Mutating an antibody against a biotin carboxyl carrier protein

A lysine set between two methionines is the landmark of this site, and in proteins of this family it is the residue that carries biotin. The target was the biotin carboxyl carrier protein subunit of a bacterial acetyl-CoA carboxylase, and the binder was an antibody Fv. All structures and binding effects described here were computed, not measured.

Target sequence: MLSPMPGKIITVLVKSGDVVKKGDTLLIMEAMKMEHAIKASKDGKVIKVFFEEGEQIEGGIELVEMEN

Starting design: VH: QVQLQQSGAELVKPGASVKLSCKASGYTFTDYYMNWVRQRPEQGLEWIGWIDPEDGETQYNEKFKGKATLTTDTSSSTAYMQLSRLTSEDSAVYFCARSELHSALDYWGQGTLVTVSA VL: DIVMTQSPATLSVTPGDRVSLSCRASQSIDVYLHWYQQKSHESPRLLIKYAKKLQSGIPSRFSGSGSGSDFTLSINSVEPEDVGVYYCQNHLNEIGTFGAGTKLELK

The predicted pose of the binder on its target:
């Protein structure tokens, strides 16, 4: 799961080991005075979440690693 | 530690205006929105609006447009709400509360009681 | 406008009870739902943000669930200090709308 643009992590709603379905919101980020829900692109298990609430991130960076 | 200190109680007559203040400390004032919330006696919470202290942008609940005006003074880390043309329906406790962009209200002031009485 | 409906209006409990408070939105708000607690003569405090994220400093007996239009605040073992009014708030599209609240009281 890649960030769509540079921004700030507002909240993280999942942790390693969580099972998610396609469309579930994994985290919320802010960019350009807008909140963006980052959604699971597929069903699966969360392996790793790379960032915490409050961190500034670059566009195109991996936010969440999903099980293959 | 984040703190929002609100101005003291107001007793005013119908038709008057009042300007309430909310002084912030413990964080970078311009990094967060300031929200205002009304609670009338024995009633729930009503969101009034927010202001972004960085650029002065505001958003209001339609119910409060023309009633409430939000401003800030970044040099003193203070947010203000002016309430105009007061009636008895405006008697309430008014809270300020901080949020990241349009998010949850994570820290609240102690509230300011406004009593409008003839 | 999005209407937030909380139920029940009042909930009478005994310490140790497991309770659930309902909040329903008139249309989908995804996860943009927050829960607040207001004790008598106090300011509200944030309990849960984005439907399920427990705010720092809030006891772990509180939890939230739901997405879309149907949300639940749960207290797995009520304590006497949990008496108060609980509000949900929608924050979709920058407009903050509160429910009418659920009053939690002791029997």
């Amino acid at each position: 799961m890649l960030s769509p643009m540079p921004g700030k992590i507002i909240t993280v709603l999942v942790k390693s080991g969580d099972v998610v379905k396609k469309g579930d919101t994994l985290l919320i980020m802010e960019a350009m005075k807008m909140e963006h829900a980052i959604k699971a692109s597929k069903d699966g298990k969360v392996i790793k979440v790379f960032f915490e609430e409050g961190e500034q991130i670059e566009g195109g960076i991996e936010l969440v690693e999903m099980e293959n | 530690q984040v703190q929002l200190q609100q101005s003291g109680a107001e007793l005013v007559k119908p038709g008057a205006s009042v300007k309430l203040s909310c002084k912030a400390s413990g964080y970078t004032f311009t990094d967060y929105y300031m929200n205002w919330v009304r609670q009338r006696p024995e009633q729930g919470l009503e969101w009034i609006g927010w202001i972004d202290p960085e650029d002065g942008e505001t958003q209001y609940n339609e119910k409060f447009k023309g009633k409430a005006t939000l401003t800030t003074d970044t040099s003193s880390s203070t947010a203000y709400m002016q309430l105009s043309r007061l009636t008895s329906e405006d008697s309430a406790v008014y809270f300020c509360a901080r949020s990241e962009l349009h998010s949850a209200l994570d820290y609240w002031g102690q509230g300011t009681l406004v009593t409008v009485s003839a | 406008d999005i209407v937030m409906t909380q139920s029940p209006a009042t909930l009478s409990v005994t310490p140790g009870d497991r309770v659930s408070l309902s909040c329903r939105a008139s249309q989908s708000i995804d996860v943009y739902l927050h829960w607040y607690q207001q004790k008598s003569h106090e300011s509200p405090r944030l309990l849960i943000k984005y439907a399920k994220k427990l705010q720092s400093g809030i006891p772990s007996r509180f939890s939230g669930s739901g997405s879309g239009s149907d949300f639940t605040l749960s207290i797995n073992s009520v304590e006497p200090e949990d008496v108060g009014v609980y509000y949900c708030q929608n924050h979709l599209n920058e407009i903050g709308t509160f429910g009418a609240g659920t009053k939690l009281e002791l029997k």

Heavy-chain residues carry the prefix H:, light-chain residues L:, and target residues none. Numbering runs sequentially along each chain.

In the starting model, that lysine, Lys33, formed salt bridges with H:Asp52, H:Asp55 and H:Glu57, while H:Glu100 paired with Lys8. The light chain covered a hydrophobic strand surface made of Ile10, Leu13 and Ile28, with Glu35 and Lys39 nearby. Each variant was made from the running best, initially the starting design, and compared with it.

1. The first variant put serine in place of H:Asp55, a CDR-H2 residue salt-bridged to Lys33. Our calculations indicated that the mutation was neutral toward complex formation, and it was not kept. Serine made no stable contact, and H:Glu57 also let go of Lys33, but H:Glu54 picked the lysine up. The loop seemed to have acidic residues to spare.

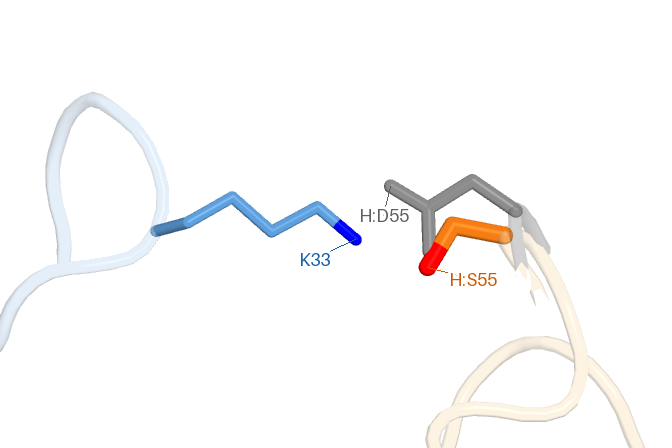
Serine in place of H:Asp55 near Lys33, with the old side chain gray, the new one orange and target residues blue. Dashes in these pictures mark polar contacts in a single prediction; the discussion ignores those that don't recur across predictions.

2. Glutamate went in place of L:His91, a CDR-L3 residue with no lasting target contact. This variant was the stronger predicted binder and became the running best. The glutamate sat close to Glu35, and H:Leu101 lost its contact with Met34. Like charges normally repel, so the contacts did not explain the gain.

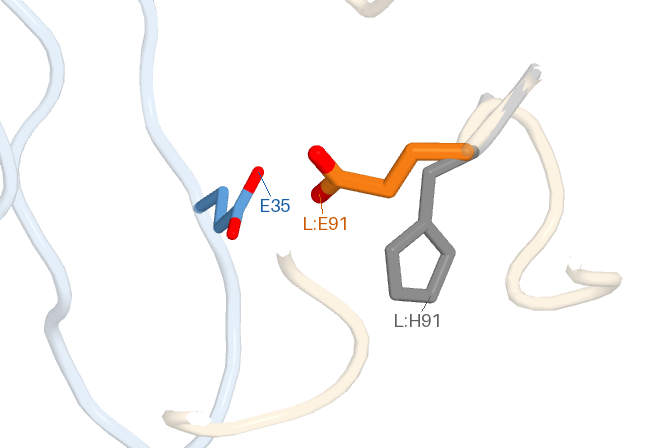
Glutamate in place of L:His91, shown with Glu35.

3. This variant combined aspartate in place of H:Glu100, the CDR-H3 partner of Lys8, with phenylalanine in place of L:Tyr50. That CDR-L2 tyrosine lay against Ile10, Thr11, Leu13 and Ile28 and hydrogen-bonded to Glu35. Modelled in complex with the target, the variant appeared to bind more weakly and was dropped. The salt bridge and ring contacts survived, but the hydrogen bond did not. The missing hydroxyl was a plausible cause, although the shorter acid could also have contributed.

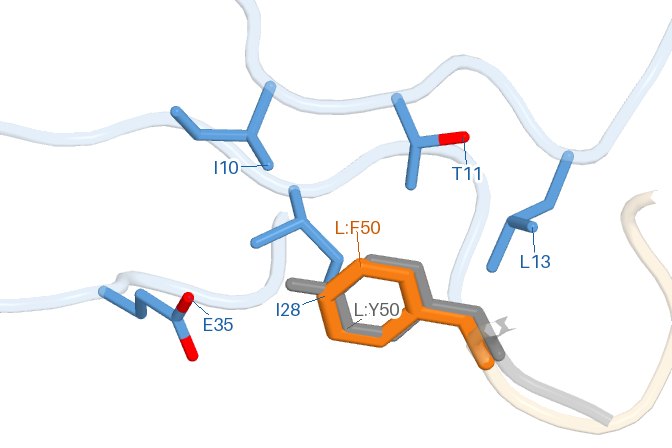
Phenylalanine in place of L:Tyr50, shown with Ile10, Thr11, Leu13, Ile28 and Glu35.

4. In CDR-L1, glutamate went in place of L:Asp30, which hydrogen-bonded to Thr25 and paired with Lys39. The predicted outcome was a loss of binding, so aspartate stayed. Glutamate kept the salt bridge but missed Thr25, while L:Val31 came off Leu13 and H:Leu101 regained Met34. The extra methylene probably left the carboxylate badly placed to serve both threonine and lysine.

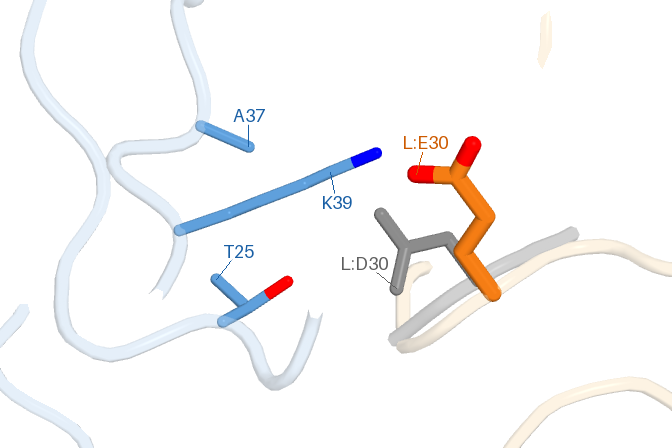
Glutamate in place of L:Asp30, shown with Thr25, Ala37 and Lys39.

5. Methionine in place of H:Leu101, which rested on Glu30 and Lys33, was paired with phenylalanine in place of L:Tyr32, which rested on Ile28. The computed effect on binding was neutral, and neither mutation was carried forward. Both new side chains kept those contacts and also reached Glu35. Unless opposing effects cancelled, these positions tolerated similar nonpolar groups.

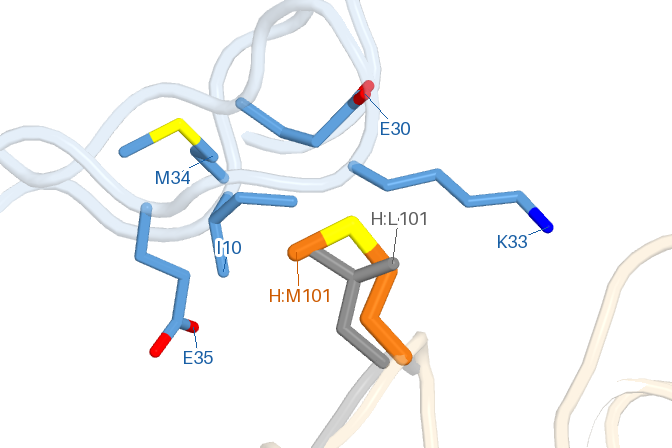
Methionine in place of H:Leu101, shown with Ile10, Glu30, Lys33, Met34 and Glu35.

6. Next came tyrosine in place of H:His102, a CDR-H3 residue lying against Glu35. Our calculations indicated that this favored complex formation, and the variant became the running best. Tyrosine covered both Met34 and Glu35 and hydrogen-bonded to the Glu35 backbone, while L:Tyr50 also settled against Glu35. The longer aromatic side chain likely helped by burying more surface and reaching a main-chain partner.

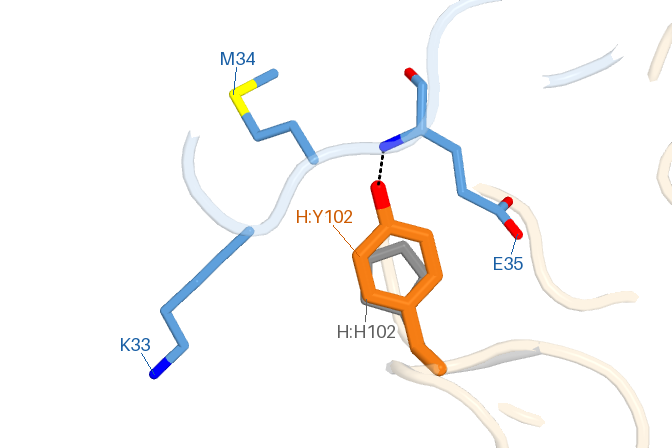
Tyrosine in place of H:His102, shown with Lys33, Met34 and Glu35.

7. Two neighbors traded side chains, with tyrosine in place of H:Leu101 and leucine in place of H:Tyr102. The old leucine had touched Glu30 and Lys33, and the old tyrosine had engaged Met34 and Glu35. This variant was the weaker predicted binder and was set aside. H:Tyr101 contacted only Glu30, and H:Leu102 merely grazed Lys33 and Glu35. A ring one position earlier apparently could not do the same job, though either mutation might have hurt.

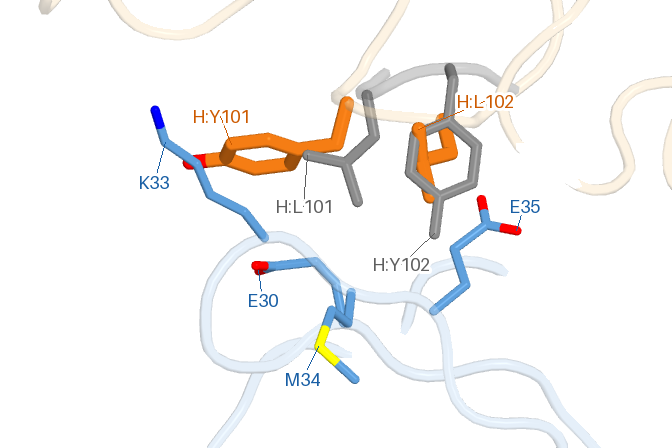
Tyrosine in place of H:Leu101 and leucine in place of H:Tyr102, shown with Glu30, Lys33, Met34 and Glu35.

8. Methionine went in place of L:Tyr50, whose ring spanned Ile10, Thr11, Leu13 and Ile28 and whose hydroxyl reached Glu35. As modelled, the variant seemed a far weaker binder and was discarded. No reliable binding arrangement emerged, so new contacts could not be assigned. Methionine is hydrophobic, but it presumably could not replace a broad, rigid ring with a polar tip.

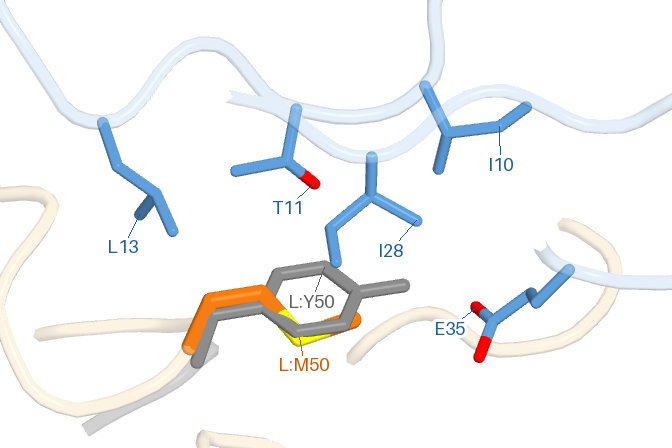
Methionine in place of L:Tyr50, shown with Ile10, Thr11, Leu13, Ile28 and Glu35.

9. Leucine in place of L:Asp30 changed the partner of Thr25 and Lys39. The computed outcome was a large loss of binding, and the running best stood. The antibody could not be placed on the target with any certainty. Leucine is branched like aspartate but forms neither side-chain hydrogen bonds nor salt bridges, which may be why it fared worse than glutamate had.

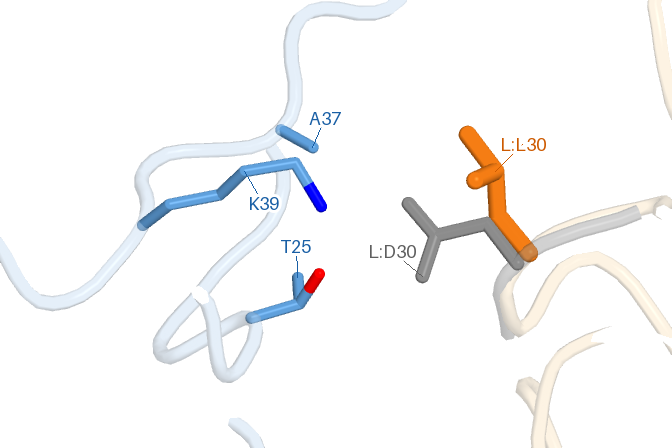
Leucine in place of L:Asp30, overlaid on the earlier design's pose with Thr25, Ala37 and Lys39.

10. Glutamine in place of H:Tyr33, a CDR-H1 residue that only brushed Lys33, came with asparagine in place of L:Tyr50 on the hydrophobic patch. The predicted effect on binding was a steep reduction, and both were discarded. The model gave no trustworthy complex. Losing the light-chain ring was the likelier cause, given the methionine result, but the heavy-chain mutation was never tested alone.

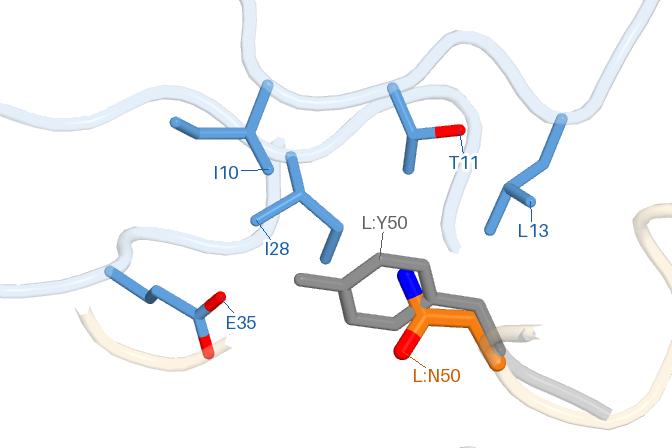
Asparagine in place of L:Tyr50, overlaid on the earlier design's pose with Ile10, Thr11, Leu13, Ile28 and Glu35.

11. Leucine in place of H:Tyr102, the residue covering Met34 and bonded to the Glu35 backbone, was then tried by itself. Our calculations indicated that it disfavored complex formation, so tyrosine remained. Leucine made only glancing contact with Glu35. This mutation could therefore have accounted for the loss in variant 7, and hydrophobicity alone seemed insufficient here.

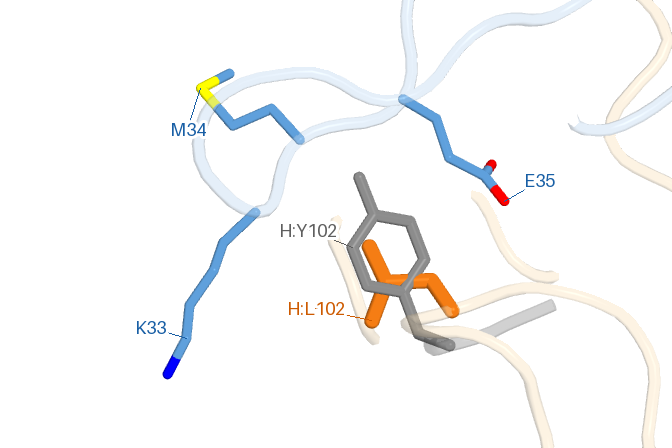
Leucine in place of H:Tyr102, shown with Lys33, Met34 and Glu35.

12. Isoleucine went in place of L:Val31, a CDR-L1 residue resting on Thr25. The variant was predicted to be much the weaker binder and was not kept. Isoleucine still touched Thr25, but H:Glu100 lost a contact with Ile10, and H:Tyr102 lost both Met34 and its backbone hydrogen bond. One added carbon may have shifted the whole antibody enough to loosen CDR-H3.

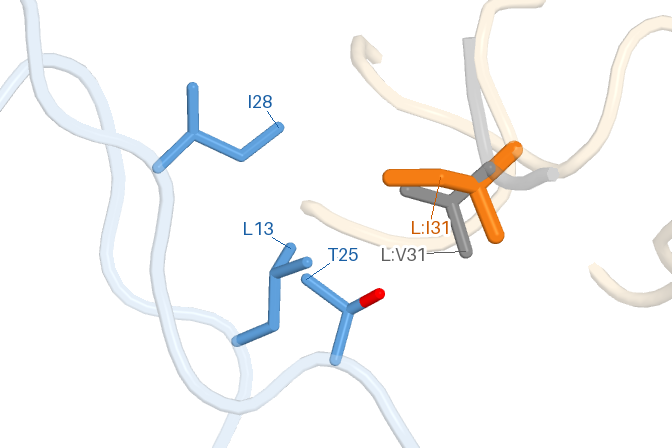
Isoleucine in place of L:Val31, shown with Leu13, Thr25 and Ile28.

13. Glutamine in place of L:Tyr50 returned to the residue linking the hydrophobic patch to Glu35. In the model, this variant looked a far weaker binder, and tyrosine stayed. The position of the antibody was too uncertain for contacts to be read. An amide can donate a hydrogen bond, but it probably made a poor cover for Ile10, Leu13 and Ile28.

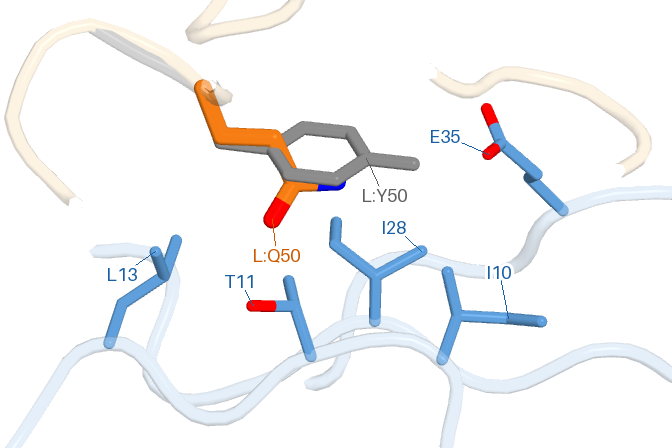
Glutamine in place of L:Tyr50, overlaid on the earlier design's pose with Ile10, Thr11, Leu13, Ile28 and Glu35.

14. Threonine went in place of L:Lys49, a framework residue salt-bridged to Glu53, and leucine in place of L:Gly96, a CDR-L3 residue with no regular target contact. The predicted outcome was a gain in binding, making this the running best. Neither new residue held a contact with the target, and the salt bridge was gone. The contacts offered no explanation, and neither mutation could be credited alone.

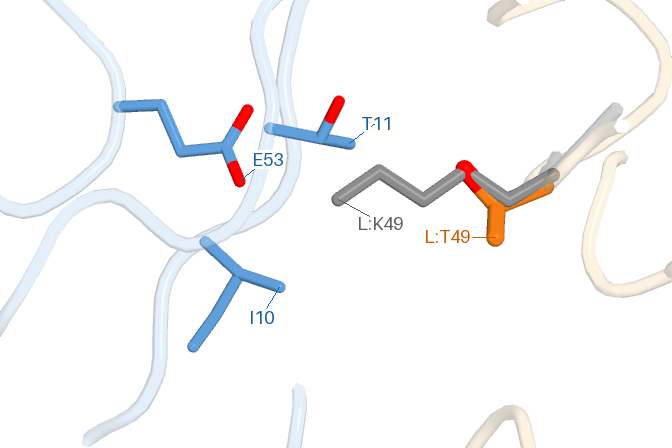
Threonine in place of L:Lys49, shown with Ile10, Thr11 and Glu53.

15. Glutamine was tried in place of H:Tyr102, which still lay over Met34 and bonded to the Glu35 backbone. The computed effect on binding was a reduction, so the mutation was dropped. Like leucine, glutamine scarcely reached Glu35. With histidine also behind tyrosine, the position seemed to reward ring surface and a far-reaching hydroxyl together.

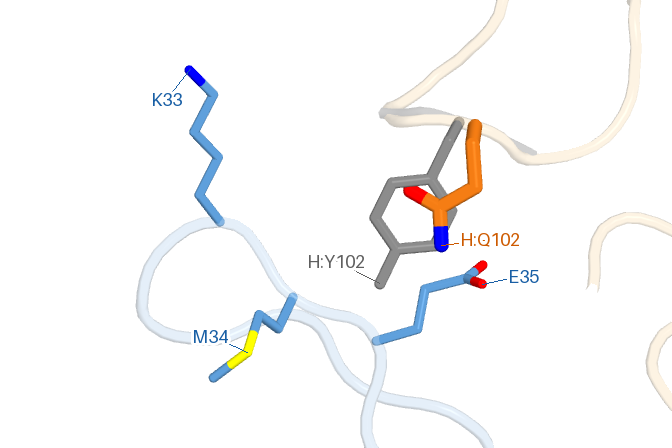
Glutamine in place of H:Tyr102, shown with Lys33, Met34 and Glu35.

16. Tyrosine went in place of L:Leu92, a CDR-L3 residue without a persistent target contact. Our calculations indicated no real change in complex formation, and leucine was retained. The tyrosine found no partner either, probably because it sat too far from the target.

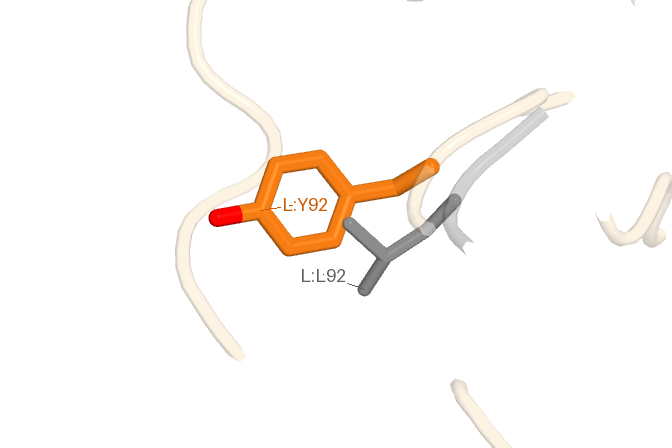
Tyrosine in place of L:Leu92, with no target residue near enough to draw.

17. Isoleucine went in place of H:Leu101, which now touched Glu30, Lys33 and Met34. The variant was predicted to bind neither more strongly nor more weakly, and the running best was unchanged. Isoleucine kept Lys33 and exchanged the other contacts for Glu35. As with methionine, the exact shape of a medium-sized nonpolar side chain seemed to matter little.

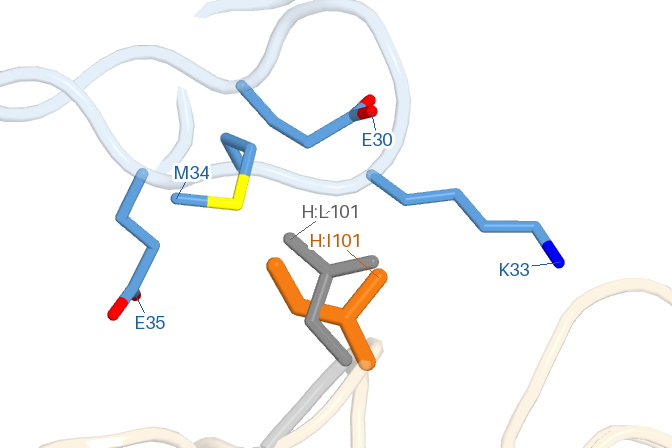
Isoleucine in place of H:Leu101, shown with Glu30, Lys33, Met34 and Glu35.

The best design overall was variant 14, carrying H:Tyr102, L:Thr49, L:Glu91 and L:Leu96. Its complex was modelled with confidence, and its predicted binding was far better than that of the starting design.

Final design: VH: QVQLQQSGAELVKPGASVKLSCKASGYTFTDYYMNWVRQRPEQGLEWIGWIDPEDGETQYNEKFKGKATLTTDTSSSTAYMQLSRLTSEDSAVYFCARSELYSALDYWGQGTLVTVSA VL: DIVMTQSPATLSVTPGDRVSLSCRASQSIDVYLHWYQQKSHESPRLLITYAKKLQSGIPSRFSGSGSGSDFTLSINSVEPEDVGVYYCQNELNEILTFGAGTKLELK

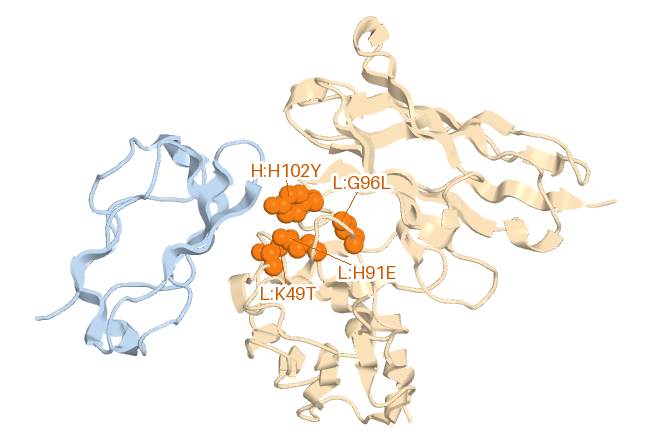
The whole final complex, with the target pale blue, the binder pale orange and side chains that differ from the start as orange spheres.

For this target, the predictions favored tyrosine at L:50, to cover Ile10, Thr11, Leu13 and Ile28 while bonding to Glu35, and at H:102, to cover Met34 and reach the Glu35 backbone. They favored a short acid at L:30 for Thr25 and Lys39, with valine beside it at L:31. They also preferred L:Glu91 and the pairing of L:Thr49 with L:Leu96, for reasons the contacts did not reveal.

The favored design kept acidic residues facing Lys33 and Lys8, although H:Asp55 was replaceable. It also kept L:Lys52 and L:Lys53, never varied, bonded to the backbone of Leu13 and Val12. A medium-sized nonpolar residue at H:101 and an aromatic at L:32 appeared sufficient. The mutations to avoid, by these predictions, were those that removed the ring at L:50 or H:102, lengthened or neutralized L:Asp30, or added bulk at L:31.